The most distinctive feature of this site is an isoleucine that follows a proline, where a loop of the target gives way to a helix. It offers a binder a greasy foothold beside polar backbone. Further along the surface lies a second patch, in which an alanine and a phenylalanine sit among arginines and glutamates. The target is a transcriptional regulator of the XRE family with a cupin sensor, from the PVC group of bacteria; the sequence used may be one domain of it.

Target sequence: MDEHMVGKNIRALRLASKASLTEVAARAGITKSTLSKIETGQTSSPISTLVSIATAMGVRLAEFFREAEEPSRHTLTRKGKGKIAVRDGSRFGYTYEALAIGFPNKPVEPFLLTISPGDKEGNFRHGGHEFIYLLSGDIEITLDGEPFELHAGDSLYFDPTQDHALRLLNKKPARFLCFFIETP

The binder is a 72-residue minibinder whose two long helices are joined by a loop.

Starting binder sequence: SREEIERIRREIEETARQIVEINAVIPKLTAEMPRNPGNRKAVRDLKAAIKYLKRMKKRLQKKLAELIKQLQ

Backbone model:
């Protein structure tokens, strides 16, 4: 970590807060020119000056020393520790647990879906491709009016621009993996 | 020259002051780590900050020793 990287972090945080050089410099008790030189790595600053800038911006001092973010090359989600997401099917009562939080720029969004007795029959239409793998329970998926029964261990890959609806075939919850896949 | 000695003395005072400031900040950052156990980004930022400040302190300590030698 060098002064150039510290300066880049300060600039990024200032721009994210939509504050001008003039505003931050005035609050920190330094000149606009001095803050500009700090942001471009042209000058090294005493820690007391960096503290004043952090206070002026309402950020934690430690954020100035953030190392450049390396793209994540993996993400591990332990059982039951996925993030509950709100998606279109949530309005029918379906539960979406996101399984790959923290991995950037995924062409595939993997979810664990749960449909419970009493949930509304959902109807959907969206872009991309969709793959489901049924872990437990029994469901019917209808694609443009054509029904497909799925039981545990069954999978279906389909074009979701077809109107599709899901329902439980019995009074047991259904749990399935659902991959929403971006297409070119 | 007398002017050069005065400049060196001012640099010694400023360098020592900066070391004192770093010594005051590092414990505050260290104390923040237990308050953020599940926030991996915050802990990473705190570790990076402490590492940077320790390196800065080392450079300032070397500078201080060199300045003191110039007065002798």
């Amino acid at each position: 970590m060098d002064e150039h990287m510290v300066g880049k972090n300060i600039r990024a945080l200032r721009l994210a807060s939509k504050a001008s050089l003039t505003e931050v410099a005035a609050r920190a008790g330094i000149t606009k020119s001095t803050l500009s030189k700090i942001e471009t790595g042209q000058t090294s600053s005493p820690i007391s000056t960096l503290v004043s800038i952090a206070t002026a911006m309402g950020v934690r001092l430690a954020e100035f020393f953030r190392e450049a973010e390396e793209p994540s090359r993996h993400t591990l989600t332990r059982k039951g520790k996925g993030k509950i997401a709100v998606r279109d099917g949530s309005r029918f009562g379906y539960t979406y647990e996101a399984l790959a939080i923290g991995f950037p720029n995924k062409p595939v969004e993997p979810f664990l879906l749960t449909i419970s007795p009493g949930d509304k029959e959902g109807n959907f239409r969206h872009g991309g491709h969709e793959f489901i793998y049924l872990l437990s329970g029994d469901i019917e998926i209808t694609l443009d009016g054509e029904p497909f029964e799925l039981h545990a261990g069954d999978s279906l890959y389909f074009d979701p621009t077809q109107d599709h609806a899901l329902r439980l075939l019995n009074k047991k919850p259904a749990r399935f993996l659902c991959f929403f896949i971006e297409t070119p | 020259s007398r002017e050069e000695i005065e400049r060196i003395r001012r640099e010694i005072e400023e360098t020592a002051r900066q070391i004192v400031e770093i010594n005051a900040v590092i414990p505050k950052l260290t104390a923040e780590m237990p308050r953020n156990p599940g926030n991996r980004k915050a802990v990473r930022d705190l570790k990076a900050a402490i590492k940077y400040l320790k390196r800065m302190k080392k450079r300032l300590q070397k500078k201080l020793a060199e300045l003191i030698k110039q007065l002798q």

The isoleucine is target I47, next to P46 and S48; the second patch comprises A62, F65, R60, R66 and E67. In the starting design, helix 1 of the binder met the first region: Q18 packed on P46, I22 and V25 on I47, and E21 hydrogen-bonded to S48. Helix 2 covered the second, with A49 against A62 and F65, while Y52 reached M1, D2, V6 and F65 and hydrogen-bonded to E3. Every structure and every verdict on binding below was computed; none comes from an experiment.

**Design 1: E14N/Q18A/D45E**

E14N and Q18A on helix 1 were combined with D45E on helix 2. The design scored far below the template, the starting binder, which was retained. In the template, Q18 packed on target P46, D45 lay against A62 and R66, and E14 was only marginally in contact. The variant gave no reliable interface, so its new contacts cannot be read. Shortening Q18 to alanine probably cost some packing, but the three mutations were not separated.

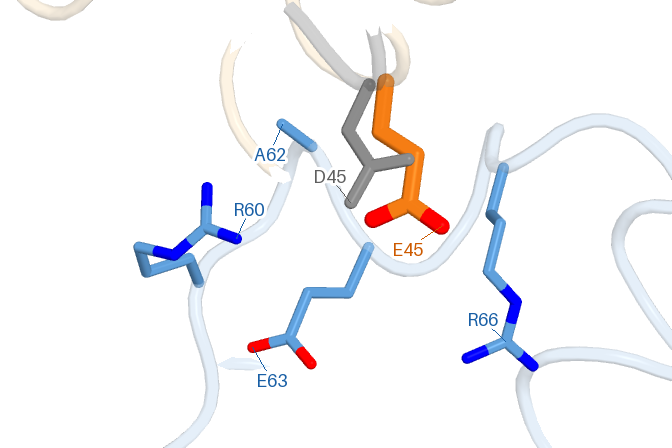
Close-up of D45E laid onto the earlier design's pose, with the old side chain in gray, the new one in orange and target residues R60, A62, E63 and R66 in blue. In every panel, a dashed line is a polar contact in that particular model; the description keeps to bonds found in a majority of the models.

**Design 2: E21R/L53A**

E21R on helix 1 was paired with L53A on helix 2. Predicted affinity fell by a large margin, and the template stayed unchanged. E21 had hydrogen-bonded to target S48, and L53 had packed on I47. No dependable pose was predicted for the variant. Alanine offers much less greasy surface than leucine, which may have weakened the hold on I47, although the charge reversal at position 21 could equally have contributed.

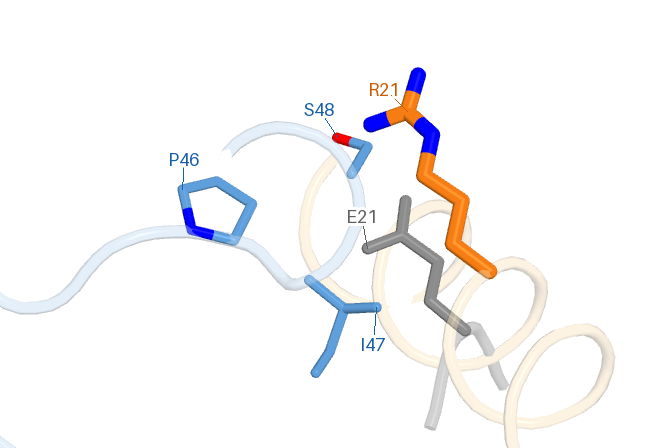
Close-up of E21R with target residues P46, I47 and S48.

**Design 3: A42L/K51R**

Both mutations, A42L and K51R, fell on helix 2. Together they were predicted to be beneficial, and both were carried into the template. A42 had only grazed target R60, whereas L42 packed on it. K51 had made no lasting contact, whereas R51 formed a salt bridge with E67. The likely reason is simple: a larger side chain covered more of the target, and a positive charge found a negative partner. How much each contributed is unknown.

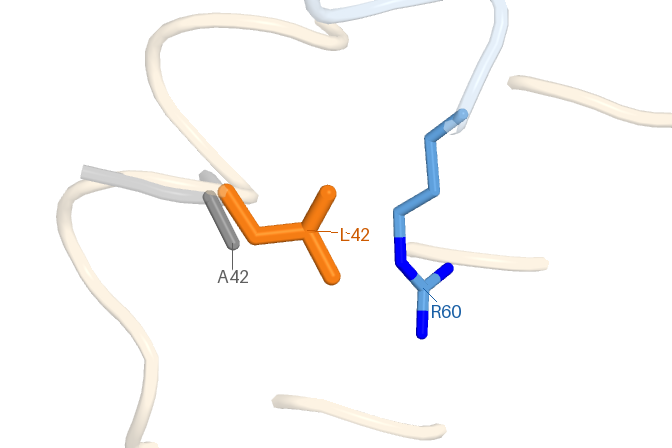
Close-up of A42L with target residue R60.

**Design 4: R17F/N36L/A48G**

This design changed helix 1 (R17F), the loop (N36L) and helix 2 (A48G). It was predicted to be strongly deleterious, so none of the three was kept. In the template A48 packed on target F65 and E67, while R17 and N36 only brushed S48 and R60. The modelled interface was no longer trustworthy. Glycine removes a methyl group and makes a helix more flexible, a plausible part of the loss, but the trio cannot be disentangled.

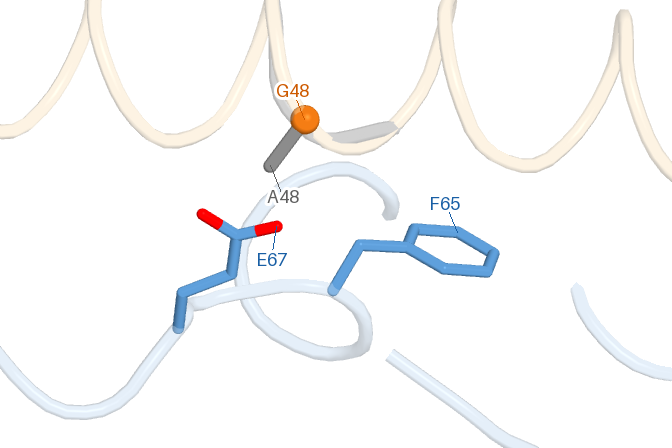
Close-up of A48G laid onto the earlier design's pose, with target residues F65 and E67.

**Design 5: E21L/I22L/K41R**

E21L and I22L were neighbors on helix 1; K41R lay on helix 2. The set scored above the template and became part of it. L21 exchanged the hydrogen bond to target S48 for packing on I47 and S48, and L22 still packed on I47. R41, like K41 before it, lay against R66 despite the like charges. Q18, itself unchanged, now packed on I47 and hydrogen-bonded to the backbone of I47 and S48. These gains came although V25 lost I47 and R59 lost its salt bridge with E3. More greasy surface near I47 probably helped.

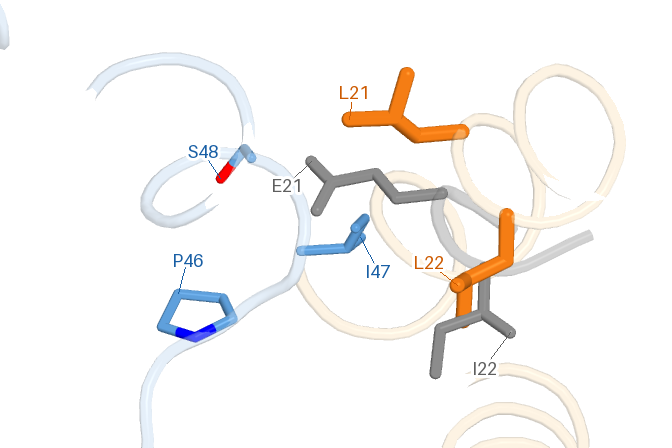
Close-up of E21L and I22L with target residues P46, I47 and S48.

**Design 6: R9K/I26L/K57R**

R9K and I26L on helix 1 were joined by K57R on helix 2. The result was predicted to be neutral, and the template was not altered. None of the three positions touched the target steadily before or after, and each exchange preserved charge or greasiness, which fits the flat outcome. Binder L53 did gain packing on F65, without a visible benefit to the score.

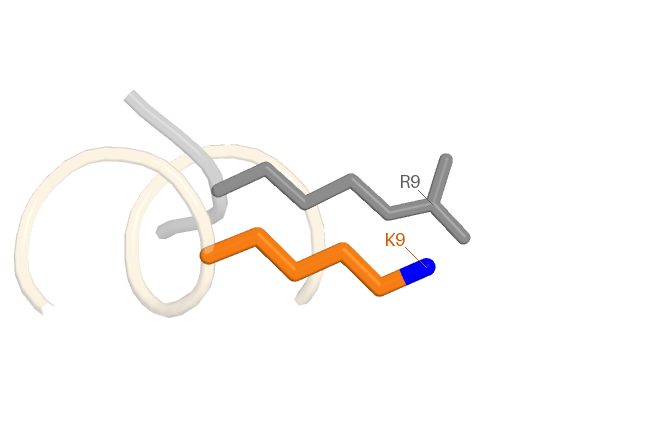
Close-up of R9K, where no target residue is close enough to be drawn.

**Design 7: L21Y/D45V/M56Y**

L21Y on helix 1 was tested with D45V and M56Y on helix 2. The combination was predicted to weaken binding, and the template stood. Y21 kept I47 and S48 and added V51, so contact was not lost there. V45 still packed on A62 and R66, but an uncharged side chain could not keep D45's salt bridge with R66, a likely cost. Q18 also lost its contacts with I47 and S48. New contacts elsewhere, including a salt bridge from R41 to E63, did not make up the difference.

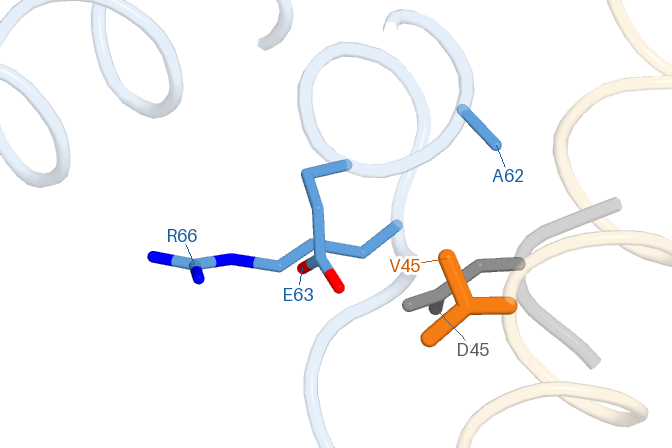
Close-up of D45V with target residues A62, E63 and R66.

**Design 8: R41E/A49R/R55L**

All three mutations, R41E, A49R and R55L, were on helix 2. The design scored far below the template, which was kept. On charge alone, R41E might have looked attractive, since R41 faced target R66. A49, however, packed on A62 and F65, and a long, charged arginine probably suited that greasy spot poorly. R55 had only grazed M1. With no reliable pose, the contributions could not be divided.

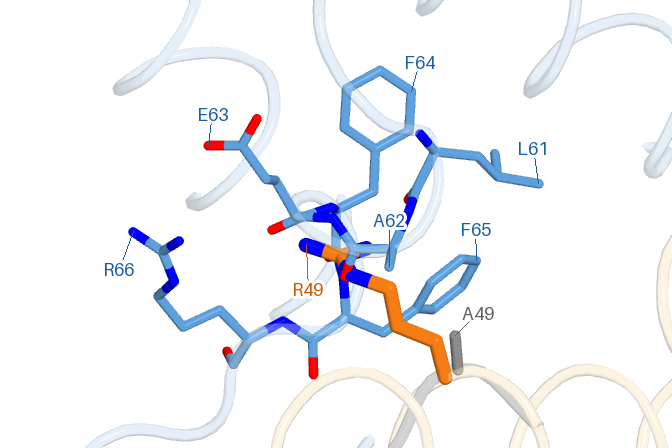
Close-up of A49R laid onto the earlier design's pose, with target residues L61, A62, E63, F64, F65 and R66.

**Design 9: I26L/L46N/L60D**

I26L on helix 1 was combined with L46N and L60D on helix 2. Predicted affinity rose, and all three mutations entered the template. L46 had packed on target A62; N46 instead hydrogen-bonded to R60. Positions 26 and 60 made no steady contact in either version, while L53 gained packing on F65. A polar side chain beside an arginine is a reasonable explanation, though the contacts do not show whether L60D helped in some other way.

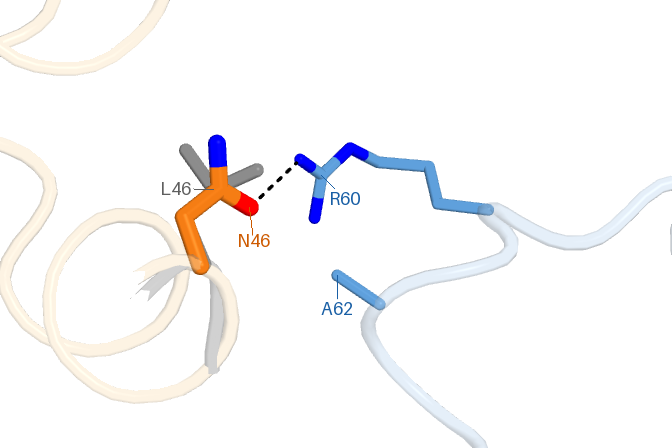
Close-up of L46N with target residues R60 and A62.

**Design 10: E32M/D45G/Y52A**

E32M near the end of helix 1 accompanied D45G and Y52A on helix 2. The trio was predicted to be severely deleterious, and the template was unchanged. It removed the side chains behind two salt bridges, E32 with target R60 and D45 with R66. It also removed the Y52 ring, which packed on M1, V6 and F65 and whose residue hydrogen-bonded to E3. Losing so much charge and aromatic surface at once plausibly explains the collapse, but not which loss mattered most.

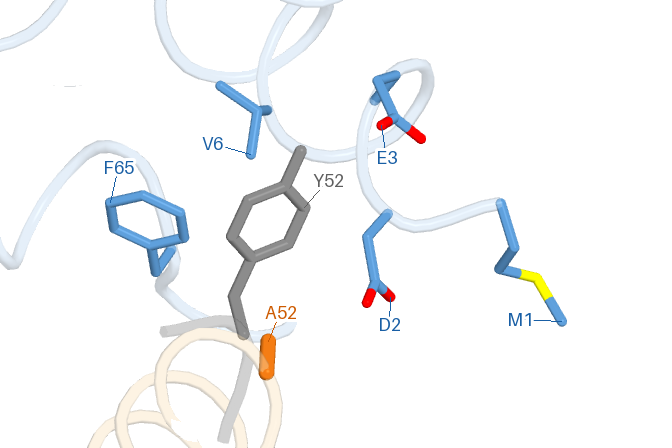
Close-up of Y52A with target residues M1, D2, E3, V6 and F65.

**Design 11: L22Q/E32D/R51S**

L22Q and E32D altered helix 1, and R51S altered helix 2. The design scored below the template, which was retained. The whole binder shifted: Q22 left I47 and only skimmed L61 and A62, and Q18 lost P46 and I47. E11 took over some contacts with P46, I47 and S48. The salt bridges from E32 to R60 and from R51 to E67 both vanished. A polar side chain in place of L22 probably loosened the hold on I47, although the shift blurs any single cause.

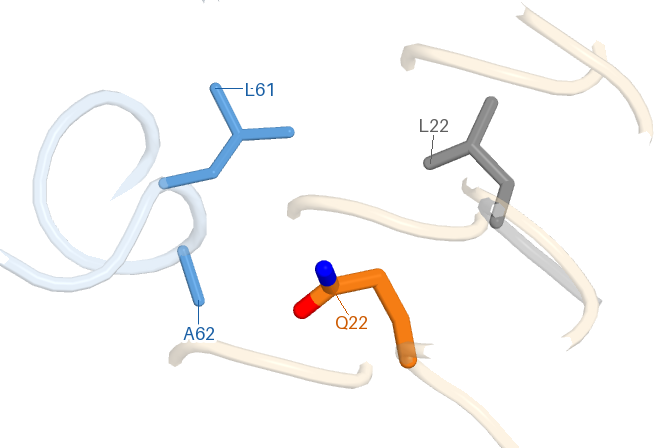
Close-up of L22Q, with the old binder laid onto the new pose and target residues L61 and A62.

**Design 12: L42W/D45Q**

L42W and D45Q lay close together on helix 2. They were predicted to weaken binding greatly, and the template remained as it was. L42 had packed on target R60, and D45 had held A62 and R66, the latter also by a salt bridge. Glutamine is neutral and cannot replace that charge pairing, a probable cost. Whether tryptophan was also too bulky beside R60 cannot be told, because no confident interface emerged.

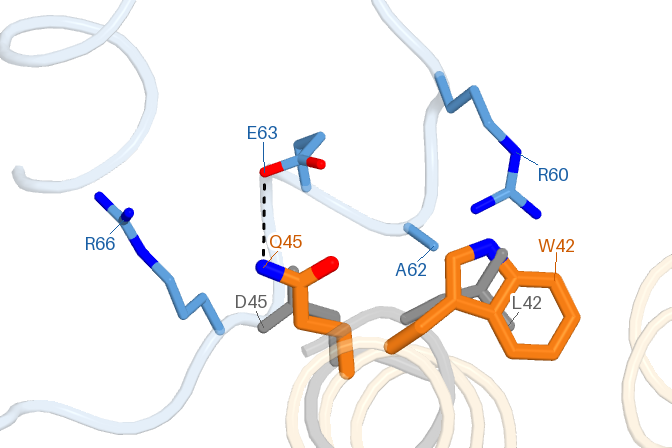
Close-up of D45Q and L42W with target residues R60, A62, E63 and R66.

**Design 13: L22K/L53E/R59L**

L22K on helix 1 was joined by L53E and R59L on helix 2. Predicted affinity fell steeply, and the template was kept. L22 and L53 both packed on target I47, and L53 also on F65, whereas R59 scarcely reached E3. Placing charges against greasy residues is usually costly, the likeliest reason for the failure, but the separate effects of L22K and L53E remain unknown.

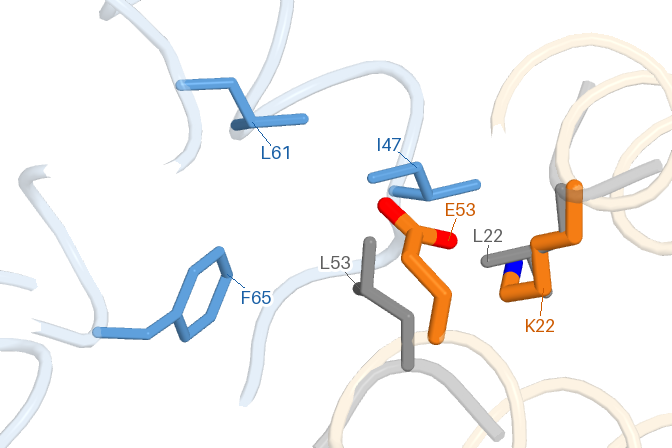
Close-up of L53E and L22K laid onto the earlier design's pose, with target residues I47, L61 and F65.

**Design 14: L21W/E32D/A48W**

L21W and E32D on helix 1 were tried with A48W on helix 2. The design was predicted to be strongly deleterious and left the template untouched. L21 had packed on target I47 and S48, E32 had paired with R60, and A48 had fitted against F65 and E67. Tryptophan is far larger than alanine, so crowding at position 48 is a fair suspicion, but the model gave no dependable pose to confirm it.

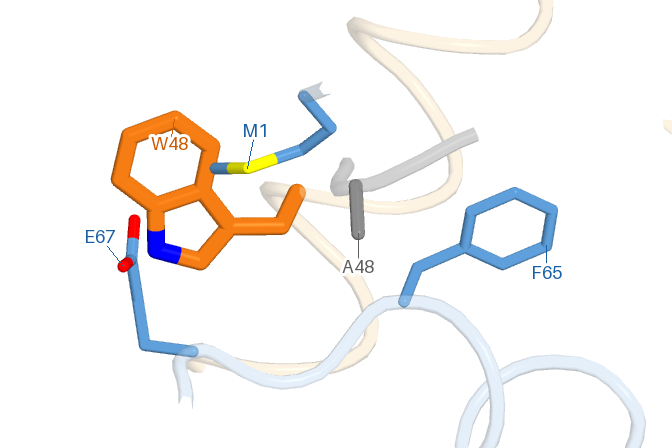
Close-up of A48W with target residues M1, F65 and E67.

**Design 15: Q18N/L22I/R44Q**

Q18N and L22I changed helix 1, and R44Q changed helix 2. Together they scored below the template, which stayed in place. N18 kept P46 and a hydrogen bond to the backbone of I47, but lost its packing on I47 and its hydrogen bonds to S48; the shorter side chain may explain this. I22 still packed on I47. R44 gave up a marginal contact with E69, and L53 no longer packed on F65.

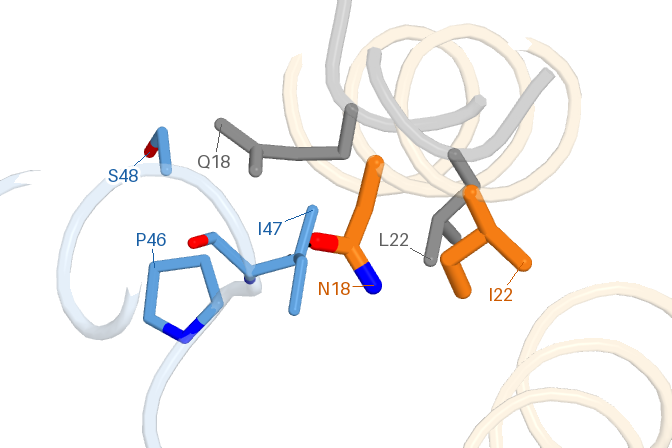
Close-up of Q18N and L22I with target residues P46, I47 and S48.

**Design 16: L21D/L22V/A49L**

L21D and L22V on helix 1 were combined with A49L on helix 2. The design scored far below the template. D21 merely grazed S48, V22 merely grazed I47, and Q18 lost its packing on P46 and I47. L49 kept A62 and F65 and even added L61, yet this did not rescue the design. A charged residue and a smaller one probably gave I47 too little greasy cover.

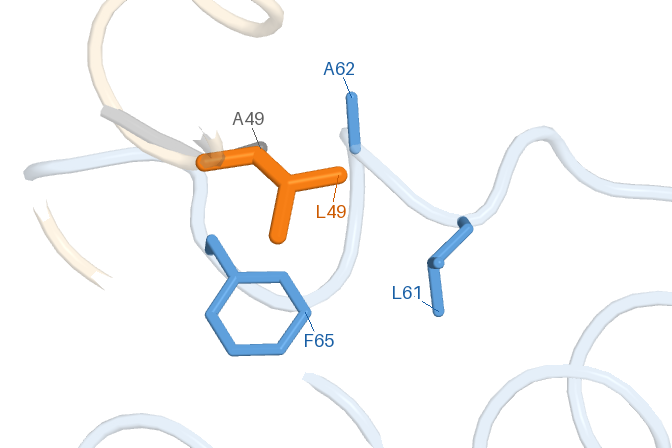
Close-up of A49L with target residues L61, A62 and F65.

The best design overall was therefore the template set by I26L/L46N/L60D, which also carried A42L/K51R and E21L/I22L/K41R. It was predicted to bind far better than the starting binder.

Final binder sequence: SREEIERIRREIEETARQIVLLNAVLPKLTAEMPRNPGNRRLVRDNKAAIRYLKRMKKRDQKKLAELIKQLQ

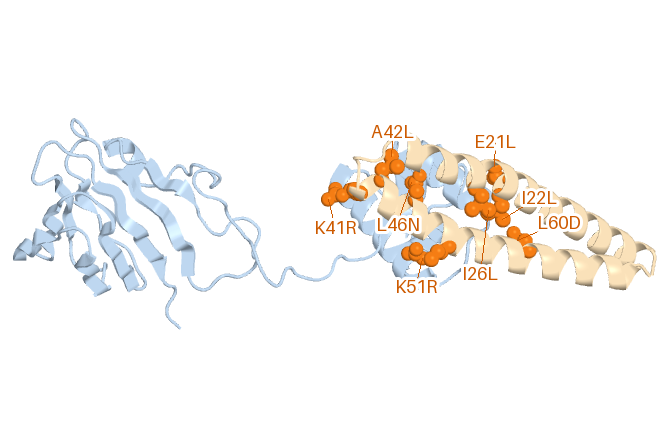
The whole final complex, with the target in pale blue, the binder in pale orange and the side chains that differ from the start as orange spheres.

**What this target wants from a binder**

The predictions favor a greasy grip on target I47, with leucine at binder positions 21, 22 and 53. Polar or charged replacements there appeared only in designs that lost ground, but always alongside other mutations. Tyrosine at 21 kept its contacts and isoleucine at 22 kept I47, so neither can be blamed alone. Q18 suits the neighboring P46 and S48, being long enough to pack and to hydrogen-bond; alanine and asparagine both featured in weaker designs.

On helix 2, the predictions favor small alanines at 48 and 49 facing F65, A62 and E67. Glycine or tryptophan at 48, and arginine or leucine at 49, all came with large losses, though never in isolation. Y52 brings an aromatic ring to M1, V6 and F65, and its only replacement, alanine, arrived with other damaging changes.

Around this core, charge should be matched: E32 with R60, D45 with R66, and R51 with E67. No substitute at 45 kept a place, not even glutamate, which retains the charge. L42 and N46 both serve R60, one by packing and the other by hydrogen bonding. R41 shows that a like charge near R66 can be tolerated. Best avoided, on these predictions, are charges against I47, bulk or glycine at the alanine positions, and the loss of several anchoring contacts at once.